Client: The target is the YcxB-like protein domain-containing protein from Streptomonospora, possibly just one domain of it.

Target sequence: MAWSAQEDGRQYEDAYRLQEIVGRRWLVMWGPASRRFWGFHRGPVLMAPLAAPTAPQLRDAITEAERWLPPSPH

Starting nanobody, numbered sequentially: QVQLQESGGGLVQAGGSLRLSCAASGHTFSINTMGWFRQAPGKEREFVGAIILSGGETSYADSVKDRFTISRDNAKNTVYLEMNNLKPEDTAVYYCAALALYGADSPYSGGRTYWGQGTQVTVSS

This is the structural model for those sequences.
Amino acid sequence: MAWSAQEDGRQYEDAYRLQEIVGRRWLVMWGPASRRFWGFHRGPVLMAPLAAPTAPQLRDAITEAERWLPPSPH
Amino acid sequence: QVQLQESGGGLVQAGGSLRLSCAASGHTFSINTMGWFRQAPGKEREFVGAIILSGGETSYADSVKDRFTISRDNAKNTVYLEMNNLKPEDTAVYYCAALALYGADSPYSGGRTYWGQGTQVTVSS
Repeated sequence: MAWSAQEDGRQYEDAYRLQEIVGRRWLVMWGPASRRFWGFHRGPVLMAPLAAPTAPQLRDAITEAERWLPPSPH
Repeated sequence: QVQLQESGGGLVQAGGSLRLSCAASGHTFSINTMGWFRQAPGKEREFVGAIILSGGETSYADSVKDRFTISRDNAKNTVYLEMNNLKPEDTAVYYCAALALYGADSPYSGGRTYWGQGTQVTVSS
């Protein structure tokens, strides 16, 4: 698949920004081989990894998944 | 694409027990998690508990922990909420819910919650 350094640069920047938004409960990364953003839940309750073609779509998936997590005591 | 059918609600005296059932049908292969939410009159819908279908791990709101138990029947795509030592403050409409996630095996991720119709649970003093 053809892709440019600018496109991957944008995806890495988007993953970094999303990581700051979602905080320490998630690990967010761009997967250049899969061409997807990934979200891995870090909390005591494990969920399947999330994947989406765009950072906004991954953010939406994380927001929905968080409705199902118990509130943190802290 | 996913339909949820609840049953088992009703009227019970404080200290009593009820068991709610929720059967899932449709495109159930995308469901990651099933569980229960409740809404008392004049209040927002709140999380009660959930079970992760792949591993069976459960989680509960603090207000119901140790009194409520979620289990599943894999053969029937059905989850249960067993409610013990019920209190008047447990009175609410209980909603079955299913979280569909499109994870690593999907070309995209979409988090979507599907809701049942709700079943009334009333706990009298």

Consultant: All structures and binding effects here are computational predictions, with no experimental measurements behind them.

Client: Does L99V loosen the binder's hold on the target?

Consultant: Yes, the predicted hold is reduced. Leu99, in CDR3, packs against the target's Ala65 and Trp68, while the valine variant has no reliable modelled pose. Valine is shorter and branches near the backbone, so it may not reach that hydrophobic patch.

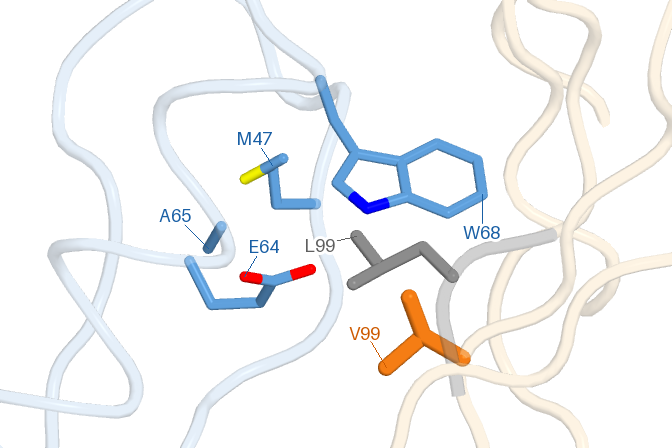
L99V near the target's Met47, Glu64, Ala65 and Trp68, with the old side chain gray, the new one orange and target residues blue. Throughout, dashed lines are the polar contacts of just the one model drawn; some don't hold up in repeat predictions, and the text doesn't count them.

Client: Can I order I52M together with L99V without losing binding?

Consultant: No, predicted binding drops. In the parent, Ile52 of CDR2 only grazes the target's Val45 and Leu46. The variant cannot be placed confidently, so flexible methionine does not appear to rescue Val99, and its own effect is unknown.

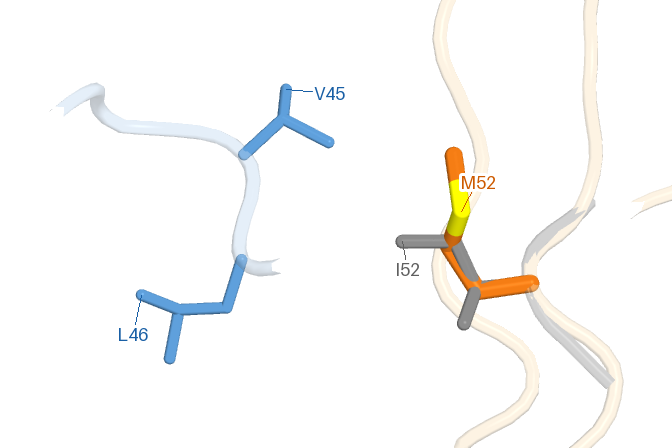
I52M, laid onto the parent's pose, near the target's Val45 and Leu46.

Client: Does pairing T33I with L99V make a weaker binder?

Consultant: Yes, weaker in the prediction. Thr33 in CDR1 rests against the target's Trp68. Isoleucine offers more hydrophobic surface, yet the pose is again uncertain. L99V alone already does that, so I can't blame Ile33. The starting design remains the parent.

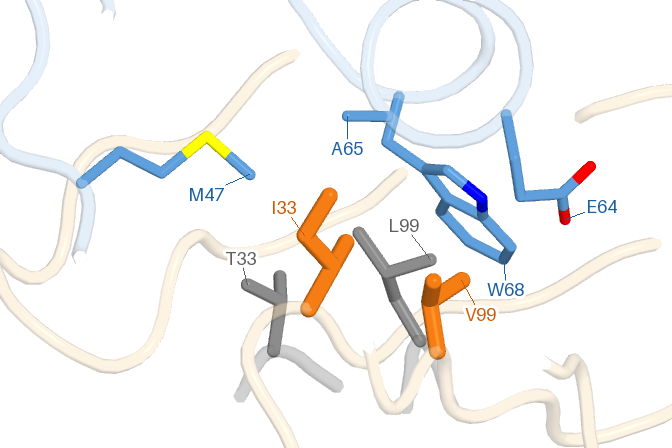
L99V and T33I with the target's Met47, Glu64, Ala65 and Trp68.

Client: Is binding worse or better with G111A?

Consultant: Better, as modelled. Gly111 in CDR3 hardly reaches Ala61 and Glu64 on the target's helix, whereas alanine packs against both. The binder's Leu101 also gains contact with the target's Ala48. The added methyl probably fills a small gap and may steady the loop. This variant becomes the parent.

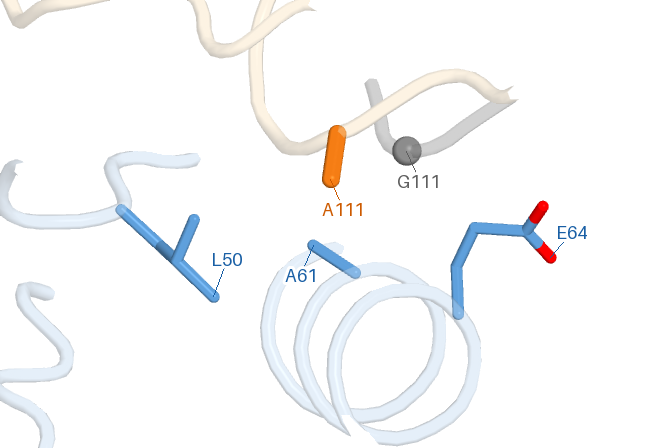
G111A beside the target's Leu50, Ala61 and Glu64.

Client: How do E57Q and L101I together affect recognition of the target?

Consultant: Predicted recognition improves. Glu57 in CDR2 merely skims the target's Pro44, Val45 and Leu46, but Gln57 hydrogen-bonds to the Pro44 backbone and packs on Val45. Its neutral amide can donate a hydrogen bond, which charged glutamate cannot. Ile101 keeps leucine's contacts with the target's Met47, Ala48 and Leu50. Neither change is isolated, and both carry forward.

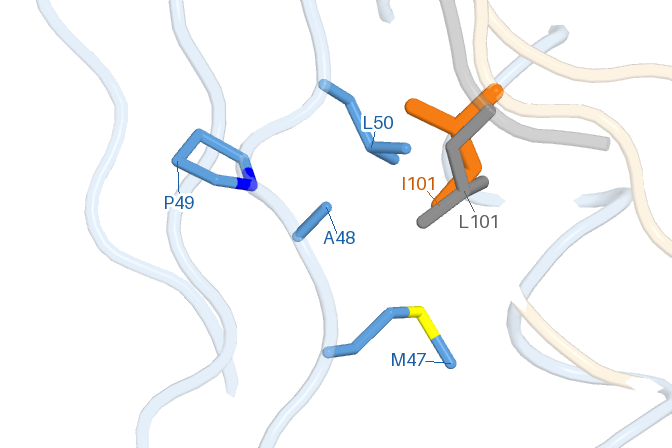
L101I against the target's Met47, Ala48, Pro49 and Leu50.

Client: Does S109G reduce how well the binder holds on?

Consultant: No, the computed hold becomes firmer. Ser109 in CDR3 hydrogen-bonds to the target's Ala51 in the starting design, but has no stable contact in the current parent, and neither does glycine. The binder's Thr113 even loses its packing on the target's Glu64. The contacts don't explain the gain, though glycine may let the loop bend more comfortably. The change is kept.

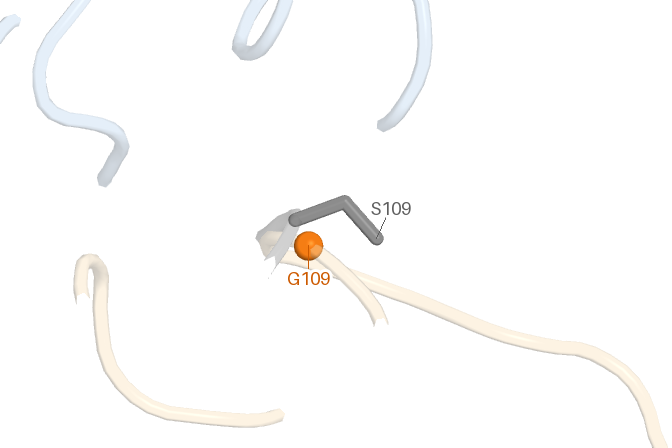
S109G, with no target residue close enough to draw.

Client: Can I order T33S with A100R and expect to keep binding?

Consultant: Yes, binding is expected to improve. Ser33 packs on the target's Trp68 as threonine does, and neither alanine nor arginine at CDR3 position 100 makes a lasting contact. The gains lie elsewhere: the binder's Phe47, Ser59 and Trp115 now meet the target's Leu69, Pro70 and Arg67, respectively. That suggests a small resettling, which either change could cause. Both join the parent.

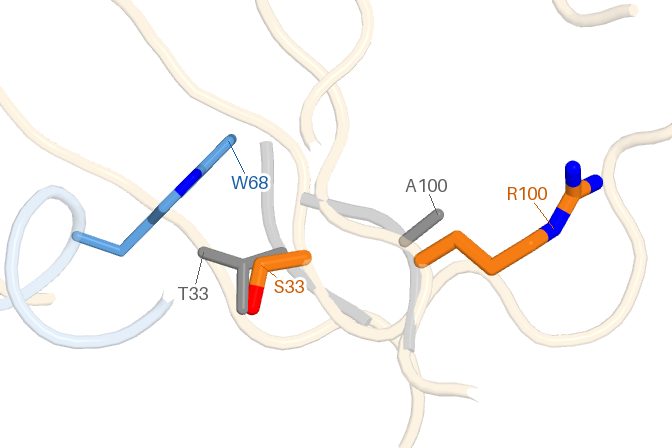
T33S and A100R, shown with the target's Trp68.

Client: Does G35T make this a weaker binder?

Consultant: Yes, it is predicted to be far weaker. Gly35 in CDR1 lies at the very edge of contact with the target's Trp68, and threonine leaves no dependable pose. A branched side chain probably takes space that the tryptophan ring needs.

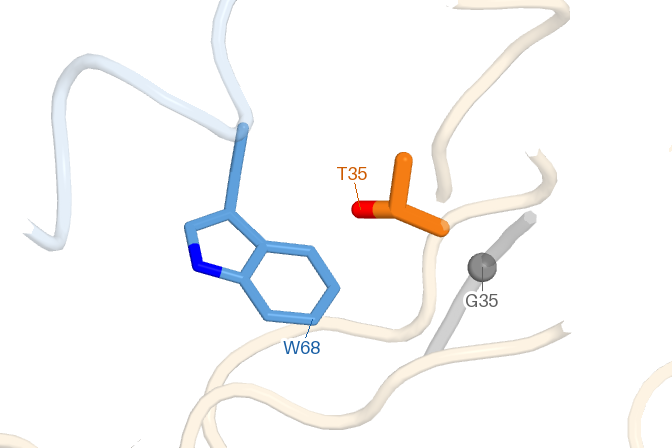
G35T next to the target's Trp68.

Client: Is binding worse or better with A50T plus I101F?

Consultant: Worse, by prediction. Thr50 in CDR2 retains alanine's packing on the target's Trp68. Phe101 still meets the target's Met47, Ala48 and Leu50 and adds Ala65, but the binder's Trp115 loses the target's Arg67. Extra bulk at either position may nudge the binder out of its fit.

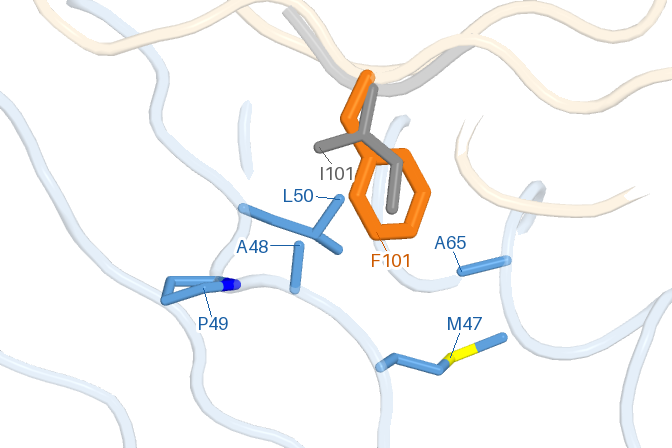
I101F among the target's Met47, Ala48, Pro49, Leu50 and Ala65.

Client: What does L53V do to recognition?

Consultant: Modelled recognition looks essentially the same. Neither leucine nor valine at this CDR2 position engages the target consistently, so shortening it presumably costs little. The parent keeps Leu53.

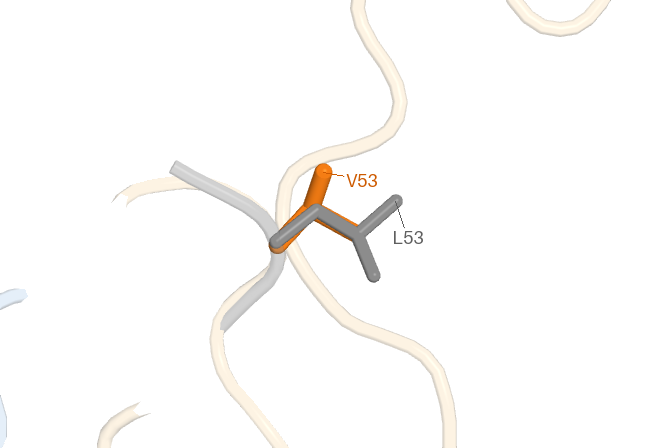
L53V, with no target residue within drawing range.

Client: Do S33N and S59T together weaken the hold?

Consultant: No, the predicted hold is about the same. Asn33 still packs on the target's Trp68. In CDR2, Thr59 keeps serine's contact with the target's Pro70 and adds Val45, while the binder's Gln57 loses its hydrogen bond to the target's Pro44 backbone. Gain and loss may cancel, and neither change is adopted.

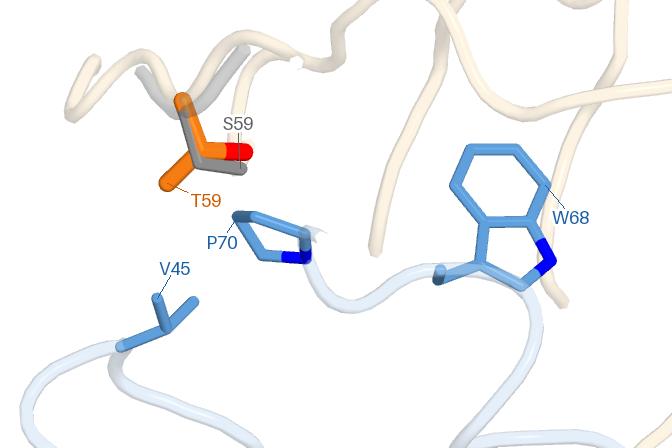
S59T near the target's Val45, Trp68 and Pro70.

Client: Can I order Y108G without worrying about binding?

Consultant: Yes, binding should hold roughly steady in the model. Tyr108 in CDR3 packs on the target's Pro53 at the start, but in this parent it only brushes Ala52 and Pro53, as does glycine. The ring seems to contribute little now. With no gain from removing it, tyrosine stays.

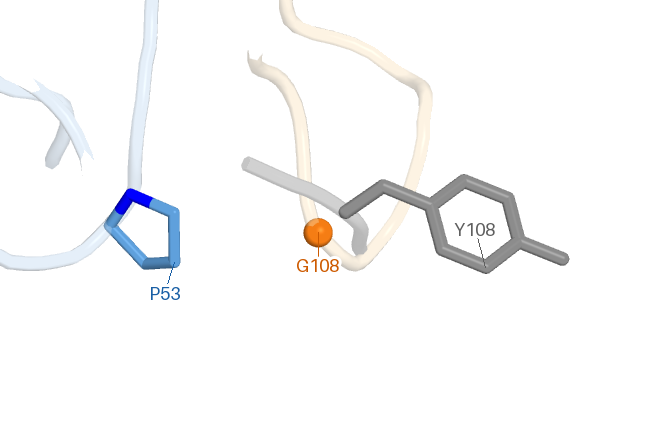
Y108G beside the target's Pro53.

Client: Do G35E and L99Y make a weaker binder?

Consultant: Yes, a much weaker one computationally, with no trustworthy pose. In the parent, Leu99 packs on the target's Trp68 and Gly35 just borders it. Glutamate could force a charge into that tight space, and tyrosine could crowd the ring. I can't separate them, though threonine at 35 also suggests there is little room.

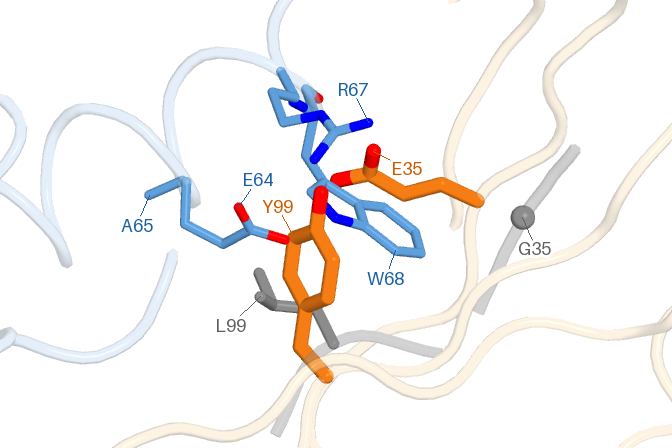
L99Y and G35E, laid onto the parent's pose, with the target's Glu64, Ala65, Arg67 and Trp68.

Client: Is binding worse or better with D105S?

Consultant: Neither; predicted binding is about unchanged. Asp105 in CDR3 has no persistent partner on the target, nor does serine, so the negative charge appears unimportant here. The parent stays as it is.

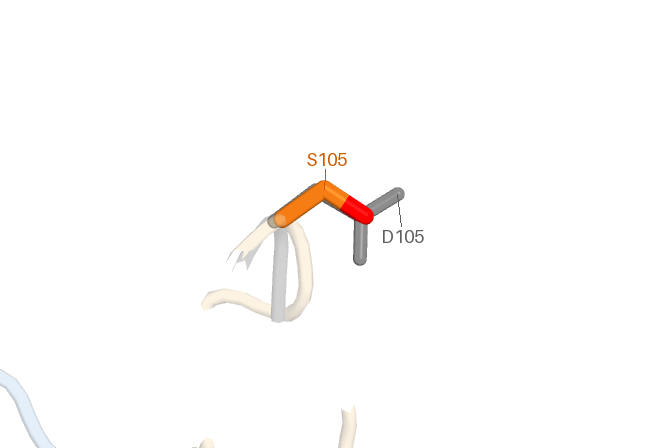
D105S, with no target residue near enough to show.

Client: Help me understand how S59G with A111R affects recognition.

Consultant: Predicted recognition suffers badly, and no convincing pose emerges. In the parent, Ser59 rests on the target's Pro70, and Ala111 on its Ala61 and Glu64. Arginine might seem a natural partner for Glu64, but may be too large for a gap that suits a methyl. Glycine also removes the side chain facing Pro70, so either change could be responsible.

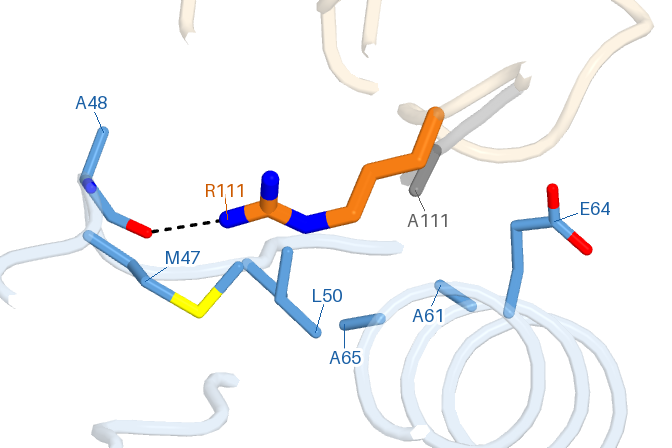
A111R amid the target's Met47, Ala48, Leu50, Ala61, Glu64 and Ala65.

Client: Does M34F with A50F reduce the hold?

Consultant: Yes, the computed hold is reduced. CDR1 position 34 has only marginal contact with the target's Trp68 either way. Phe50 keeps alanine's contact with Trp68 and adds the target's Val45, but the binder's Phe47 and Ser59 lose the target's Leu69 and Pro70. The new ring may prop that edge open, although Phe34 could contribute. Neither change is kept.

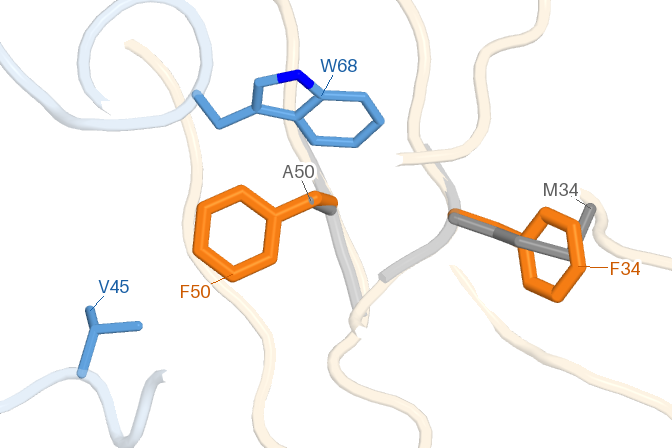
A50F and M34F with the target's Val45 and Trp68.

Client: Which design is best overall?

Consultant: The one carrying T33S, E57Q, A100R, L101I, S109G and G111A. It is predicted to bind far better than the start, with a confidently modelled interface.

Final sequence: QVQLQESGGGLVQAGGSLRLSCAASGHTFSINSMGWFRQAPGKEREFVGAIILSGGQTSYADSVKDRFTISRDNAKNTVYLEMNNLKPEDTAVYYCAALRIYGADSPYGGARTYWGQGTQVTVSS

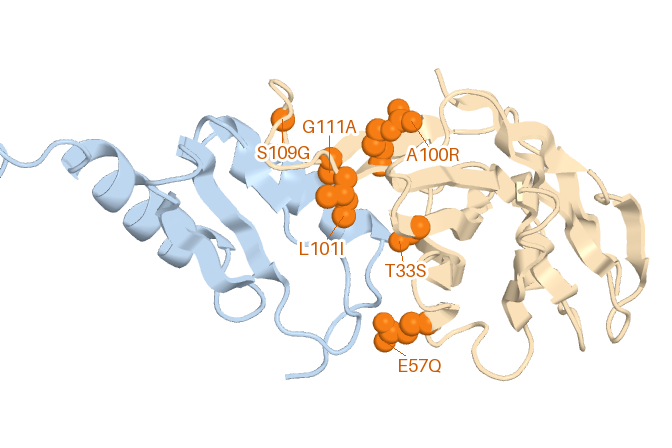
The whole final complex, with the target pale blue, the binder pale orange and side chains that differ from the start as orange spheres.

Client: What does this target want from a binder?

Consultant: Above all, the predictions favor a snug pocket for the target's Trp68. The binder lines it with small Ser33, Ala50 and Ala97, aromatic Phe37 and Phe47, and Leu99, with Gly35 apparently leaving room. Thr113 hydrogen-bonds to the target's Trp68 and Glu64, Ala111 fits against that helix, and Trp115 packs on its Arg67.

Along the target's loop and adjoining strand, they favor aliphatic packing and backbone hydrogen bonds. The binder's Ile52 covers Val45 and Leu46, and its Ile101 covers Met47, Ala48 and Leu50. Its neutral Gln57 bonds to the backbone of Pro44 and Leu46, and its Ser59 meets Pro70. In CDR3, the backbone of Ala104 and Ser106 bonds to the target's Arg36, and that of Gly110 to Ala51. Glycine is preferred at 109, while binder positions 53, 105 and 108 look tolerant of the smaller residues tried.

The predictions argue against shortening Leu99 to valine or adding a side chain at 35. Bulk at binder positions 50, 101 and 111 also looks risky, though that evidence comes only from paired changes.